# Mutations in a minibinder against a Halanaerobiales nitrite reductase

The target was NAD(P)H-nitrite reductase from Halanaerobiales, possibly a single domain of it.

Target sequence: MKNNLCPQCDNLGRDINYTTVDSLVEKEIEGKKYSVCLTENCEVVYFNNLAIYETTDLRVQVWFKEDSTEDSPICYCSKLTRKEIKQAVAKGYNTVEEIREYTTKKLTGHCLTENPLGECCHQALQEEIAKQQ

Starting binder sequence: SAERERYLRKAKLQMRYVIRQAGFSEKEPEIRRDLEAYERTVEEIARLPDYAELIEKYMRRMILRVLAKAAA

Predicted structure:
């Protein structure tokens, strides 16, 4: 059975789009097929047979990793950060829509090349809002 | 240096991952001996001034050998 276990934490990785990895790693990447490590307390982000890229190898912070800060984007295409969400929740705004209106940060649809998972940020925003409450 | 240790750690992790992906086991004496030899060589390279480039070149060559062996 072939498995894509993270080389550091042994948790099952997930397939990740090549374009996402190529867009976010600050180095010329090796090979085409990558997996992403989703484990919060693991510094590995992308891996395959030829390379392991850690959080420090990316041009952006990875919001779900433990070493991310309050300046990390949660929505990368609009650049909506953890700090901005914290400030909005402190003022009583509790939904994605309210927070986007308060911060004036709107979706731009570039998630494939800007989000570390190559995905829409809606669920990540909901989870971050819940953590801040 | 912390950067040198990071490169060394990544090179070791990478080879263990490749061995597993190729369907080999570190429990096999031949595989274990080869892995130990690889790790000693990477440790020696890590002491050189241009270790980052040299580790990557050596690691890539050895990875390709493991993958080629698995494909045969």

Every structure and binding outcome here came from computational prediction, and none was measured.

## K10Y

Mutating binder K10 to tyrosine made predicted affinity much lower than that of the starting design, which remained the template. On helix 1, the lysine had formed a salt bridge with target D57, hydrogen-bonded to the I52 backbone and rested against I52 and E54, although it lay near the positive K27. The variant could not be placed reliably on the target. Exchanging a flexible cation for a bulky ring probably suited this acidic patch poorly.

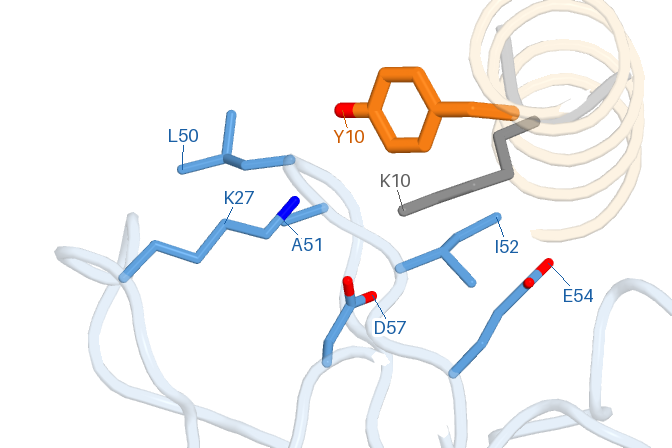
K10Y near target K27, I52, E54 and D57, with the old side chain gray, the new one orange and target residues blue. Each close-up shows one of several predicted models, with close polar atoms joined by dashes; the text goes by what most predictions agree on, which may be fewer bonds.

## E56R and M59K

Predicted affinity increased with E56R and M59K, both on binder helix 3, and this variant became the template. E56 had only grazed target K27, whereas R56 formed a salt bridge with target E30. K59, like the methionine before it, made marginal contact with target L50. The new charge pair is the likelier explanation, but neither mutation was tested alone.

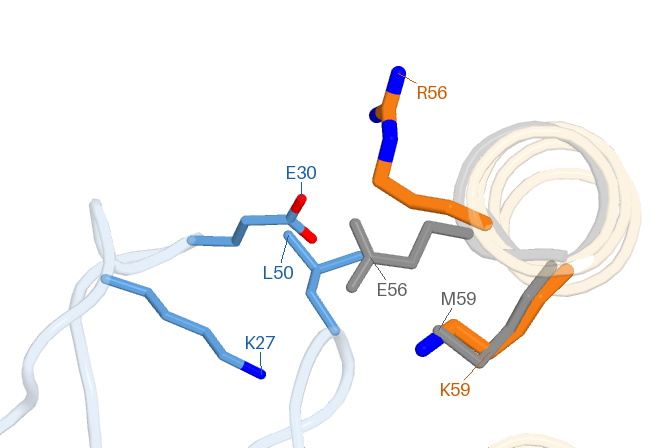
E56R and M59K with target K27, E30 and L50.

## Y17R and Q21V

Together, Y17R and Q21V were predicted to impair binding severely. On helix 1, Y17 had lain against target P7, F47, N48 and N49, while Q21 only brushed K2, N3, N4 and N49. No dependable binding pose emerged for the variant. Losing the aromatic ring plausibly mattered more, since proline and phenylalanine offer nonpolar surfaces that suit tyrosine better than arginine.

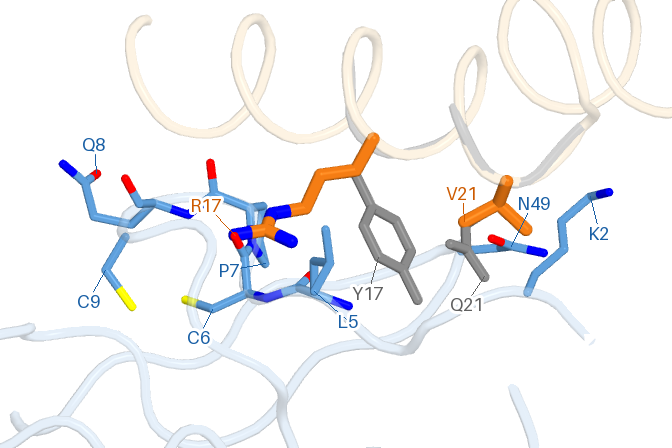
Y17R and Q21V laid onto the template's pose, near target K2, P7, Q8 and N49.

## Q14W

The single mutation Q14W sharply decreased predicted affinity. From the middle of helix 1, Q14 had hydrogen-bonded to the backbone of target N48, N49, A51 and I52 while nestling against L50, A51 and I52. A glutamine amide can both donate and accept hydrogen bonds, which makes it a good partner for exposed backbone. The much larger tryptophan probably could not reproduce that fit, though the modelled complex was too uncertain to show its contacts.

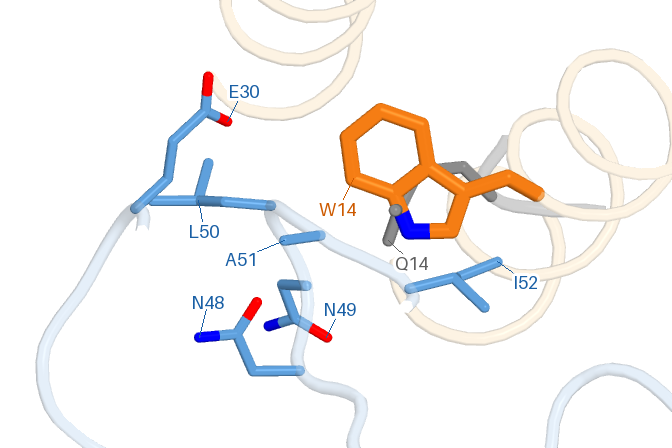
Q14W beside target N48, N49, L50, A51 and I52.

## R20K and A72Q

The variant carrying R20K and A72Q had higher predicted affinity, and both mutations were carried forward. On helix 1, K20 kept the salt bridge that arginine had made with target D10. Position 72, at the binder's C terminus, had no lasting target contact before or after. The contacts therefore did not explain the gain.

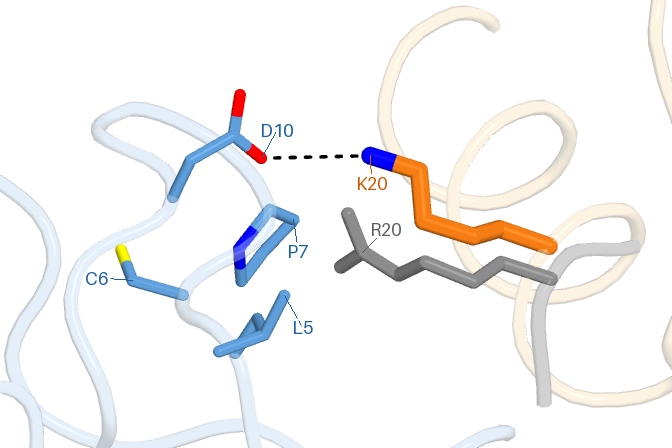
R20K with target L5, C6, P7 and D10.

## K10Y on the updated template

In this background, K10Y was predicted to impair binding greatly. This time the contacts could be read: Y10 still lay against target I52 and E54, and it hydrogen-bonded to E43. However, the lysine's salt bridge to target D57 and its bond to the I52 backbone were gone, as was the bridge from binder R9 to target E54. These losses apparently outweighed the new contacts, including a hydrogen bond from binder Y17 to the target L5 backbone.

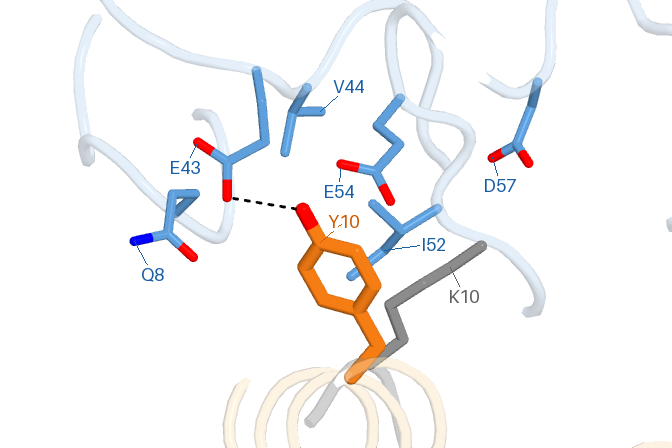
K10Y among target E43, I52, E54 and D57.

## Q14Y and Y17V

Combining Q14Y with Y17V left predicted affinity far lower than the template's. The pair removed both the amide that bonded to the target backbone around N48 to I52 and the ring that covered target P7 and F47. The variant's placement was uncertain. A tyrosine one helical turn earlier did not appear to substitute for Y17, although the cost of each mutation could not be separated.

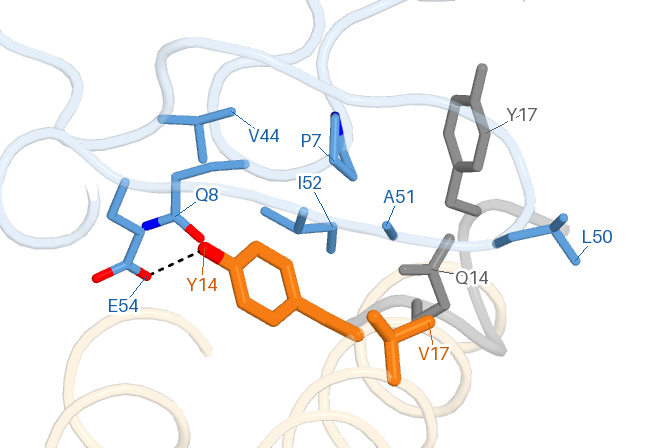
Q14Y and Y17V with target P7, Q8, L50, A51 and I52.

## K10Y and R60E

Predicted affinity decreased steeply when K10Y was paired with R60E, and no trustworthy pose was obtained. On helix 3, R60 had formed a salt bridge with target E30 in the starting design, but in this template it merely skimmed target L50. Because K10Y alone had already caused a large drop, the result said little about glutamate at position 60, except that it offered no rescue.

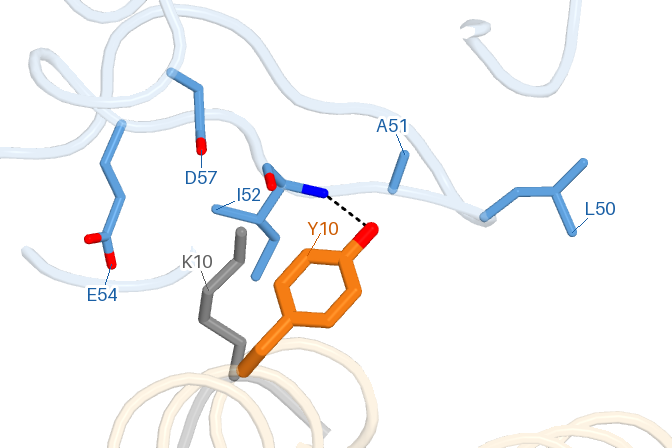
K10Y alongside target L50, A51, I52, E54 and D57.

## R6K and Y7V

With R6K and Y7V, predicted affinity was essentially unchanged, so the template was kept. Near the start of helix 1, R6 had formed salt bridges with target E54 and D57 while sitting close to the like-charged K27. K6 retained the D57 bridge and hydrogen-bonded to target T56. V7 gave up the tyrosine's faint contact with target K27. In this pairing, lysine seemed an adequate stand-in for arginine.

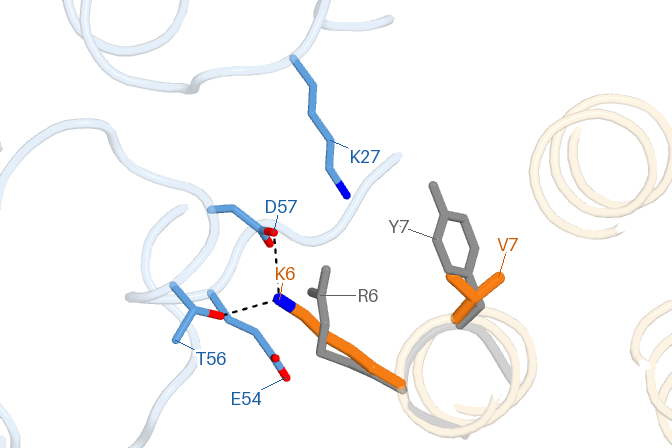
R6K and Y7V with target K27, E54, T56 and D57.

## R9Y and R56L

A large decrease in predicted affinity followed R9Y and R56L. On helix 1, the salt bridges from R9 to target E43 and E54 gave way to a hydrogen bond from Y9 to target Q8. On helix 3, leucine lost the arginine's packing and charge pairing with target E30. Each mutation removed a cation from beside an acidic residue, so either could have contributed.

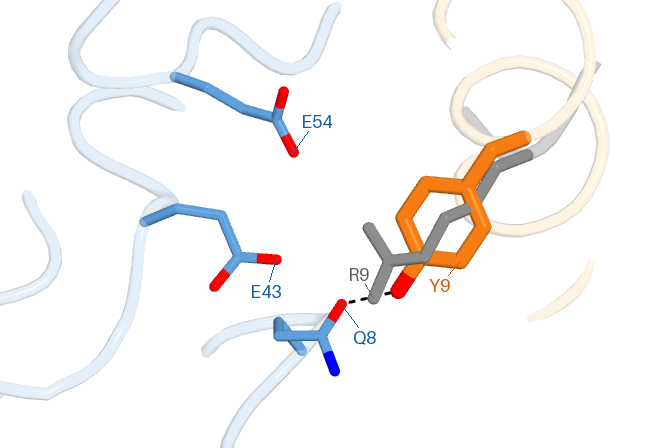
R9Y near target Q8, E43 and E54.

## R9D

On its own, R9D gave much lower predicted affinity. The salt bridges to target E43 and E54 disappeared, the aspartate found no stable partner, and binder K10 stopped resting against target I52. This variant isolated position 9. Arginine's long, positive side chain could reach the glutamates, whereas aspartate is short and would be expected to repel them.

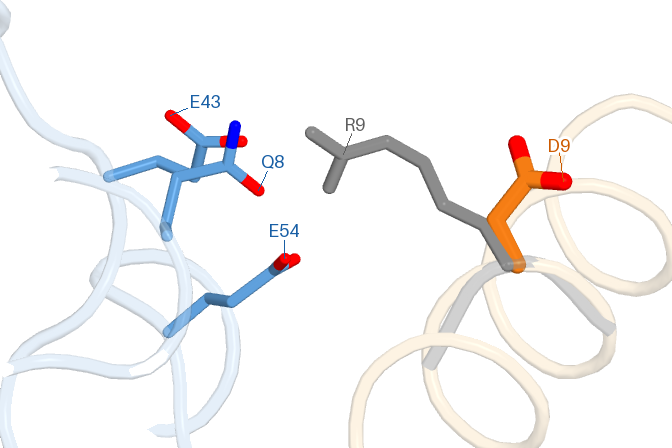
R9D near target Q8, E43 and E54.

## K10V and K20H

K10V and K20H were jointly predicted to impair binding. V10 stayed against target I52 but lost the backbone hydrogen bond and the salt bridge with D57. H20, probably mostly uncharged, no longer paired with target D10, and binder R56 lost its packing against target E30. The decline was milder than with K10Y, which suggests that position 10 tolerated a small nonpolar side chain better than a ring.

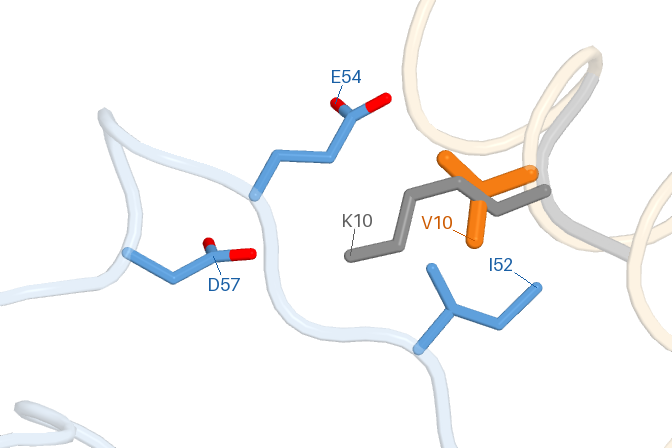
K10V with target I52, E54 and D57.

## V18T and Q21T

Introducing V18T and Q21T on helix 1 greatly decreased predicted affinity. V18 had leaned on target N49, whereas T18 hydrogen-bonded to its backbone. T21 settled against target N3, and binder Y17 gained a bond to the target L5 backbone. Meanwhile, binder K10, R56 and I63 lost their packing against target I52, E30 and L50, respectively. The new contacts may have shifted the binder at the expense of its broader fit.

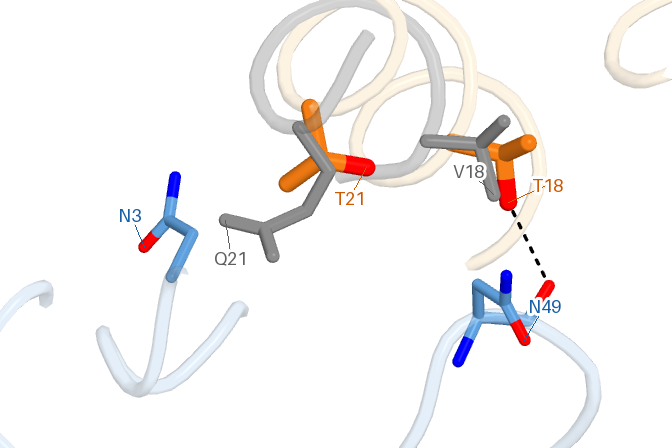
V18T and Q21T beside target N3 and N49.

## R6T and K10H

Predicted affinity was far lower for the variant with R6T and K10H. T6 made no persistent contact, and H10 touched and hydrogen-bonded to target E54 in place of the lysine's wider network. Neither position now formed a salt bridge with target D57, and binder I63 came away from target L50. Removing positive charge opposite this acidic patch was a likely cause.

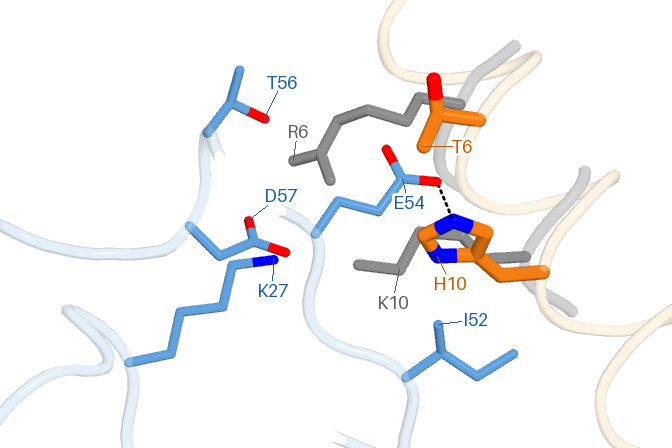
R6T and K10H with target K27, I52, E54, T56 and D57.

## R6I and L67V

The pair R6I and L67V was predicted to impair binding strongly. Isoleucine lost the arginine's salt bridges with target E54 and D57 and made nothing in return. On helix 3, L67 had only glanced off target N49, and V67 had no regular contact. The larger visible change was at position 6, but valine also favors helices less than leucine does and may have added to the cost.

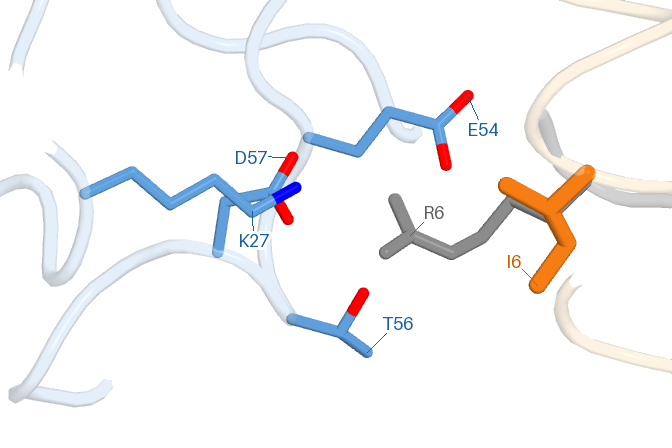
R6I near target K27, E54, T56 and D57.

## Y7E

Y7E increased predicted affinity, and the variant became the template. Where tyrosine had scarcely reached target K27 from helix 1, glutamate formed a salt bridge with it. An acidic residue plausibly helped by offsetting a target lysine that lay close to the binder's own positive charges. The gain came even though E7 sat near the like-charged target D57 and binder R6 lost its bridges to E54 and D57, along with its unfavorable proximity to K27. Those R6 bridges were apparently dispensable in this setting.

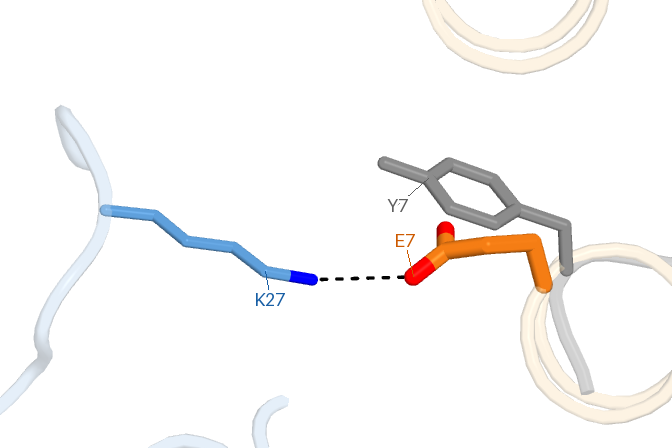
Y7E with target K27.

## I19R

Relative to the new template, I19R had lower predicted affinity. Neither side chain at this helix 1 position made sustained contact with the target. Elsewhere, binder K10 lost its packing against target I52, and binder K59 lost a hydrogen bond that it made to the target L50 backbone in the template. Binder R6 engaged target E54 and T56 but again approached K27. The effect was probably indirect, perhaps through altered packing between the binder's helices.

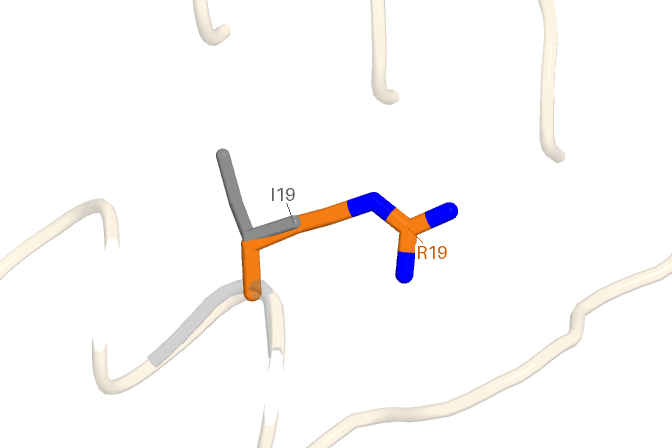
I19R, with no target residue close enough to be drawn.

## R9V and R60N

R9V together with R60N decreased predicted affinity by a wide margin. Valine abolished the salt bridge from R9 to target E54, while position 60 remained at the fringe of target E30 and L50. Binder R6 picked up a bridge to E54 and binder Y17 gained contact with target N49, but binder L13 and I63 lost their packing against target I52 and L50. In light of R9D, the missing arginine at position 9 was the more probable cause.

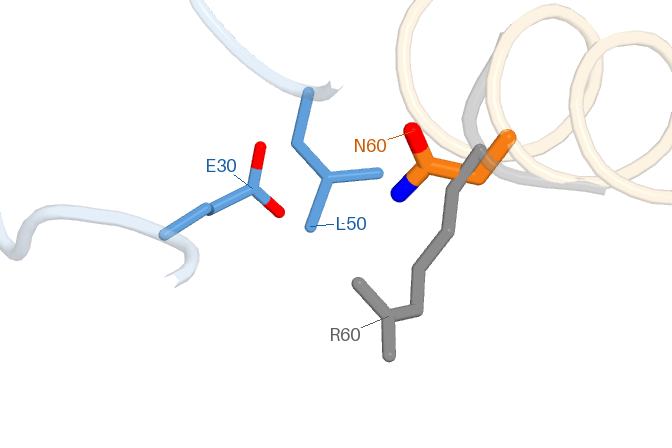
R60N near target E30 and L50.

## R6I and R9N

For R6I with R9N, predicted affinity was much lower, and the template stayed in place. R6 had only light contact with target E54 and T56 in this background, whereas R9 held a salt bridge with E54. The variant had no reliable pose to inspect. Its outcome matched every other replacement of R9, although R6I may have shared responsibility.

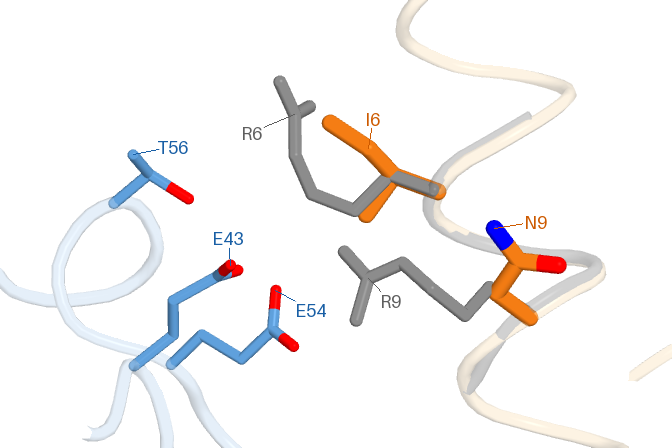
R6I and R9N laid onto the template's pose, with target E43, E54 and T56.

## The design with Y7E, R20K, E56R, M59K and A72Q

The best design overall carried these five mutations. Its interface was modelled with confidence, and its predicted affinity was much higher than that of the starting design.

Final binder sequence: SAERERELRKAKLQMRYVIKQAGFSEKEPEIRRDLEAYERTVEEIARLPDYAELIRKYKRRMILRVLAKAAQ

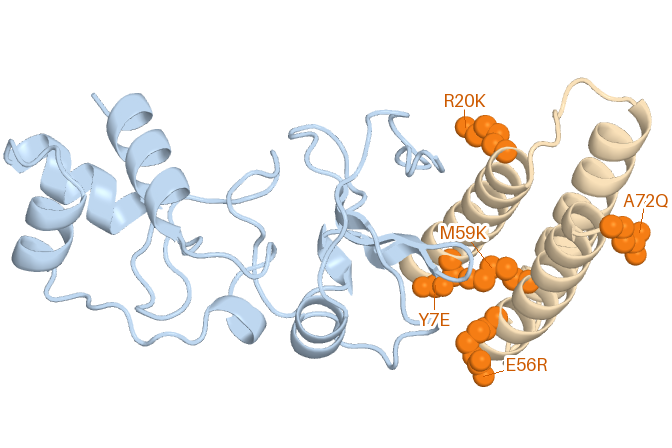
The whole final complex, with the target pale blue, the binder pale orange and side chains that differ from the start as orange spheres.

## What this target wants from a binder

The predictions favored an interface carried mainly by helix 1. At its center, binder Q14 supplied an amide for the target backbone at N48, N49, A51 and I52. Nonpolar binder side chains surrounded it: L13 against target P7, Q8 and I52, the Y17 ring against P7 and F47, V18 against N49 and, from helix 3, I63 against L50. L13 and I63 were never mutated, so their roles rest on modelled contacts alone.

Around that center, the predictions favored complementary charges. Long, positive side chains at binder positions 9, 10, 20 and 56 met target E54, D57, D10 and E30, respectively, while glutamate at position 7 met target K27. Binder K59 added a hydrogen bond to the target L50 backbone. Single mutations gave the most direct support for E7, R9, K10 and Q14.

The predictions argued against aromatic rings at binder positions 10 and 14, loss of the positive charge at 9, and arginine at 19. Replacing Y17, putting threonines at 18 and 21, or making position 6 neutral also accompanied large losses in predicted affinity, though only paired mutations tested these changes. Across the series, a new hydrogen bond did not appear to compensate when salt bridges and packing were lost together.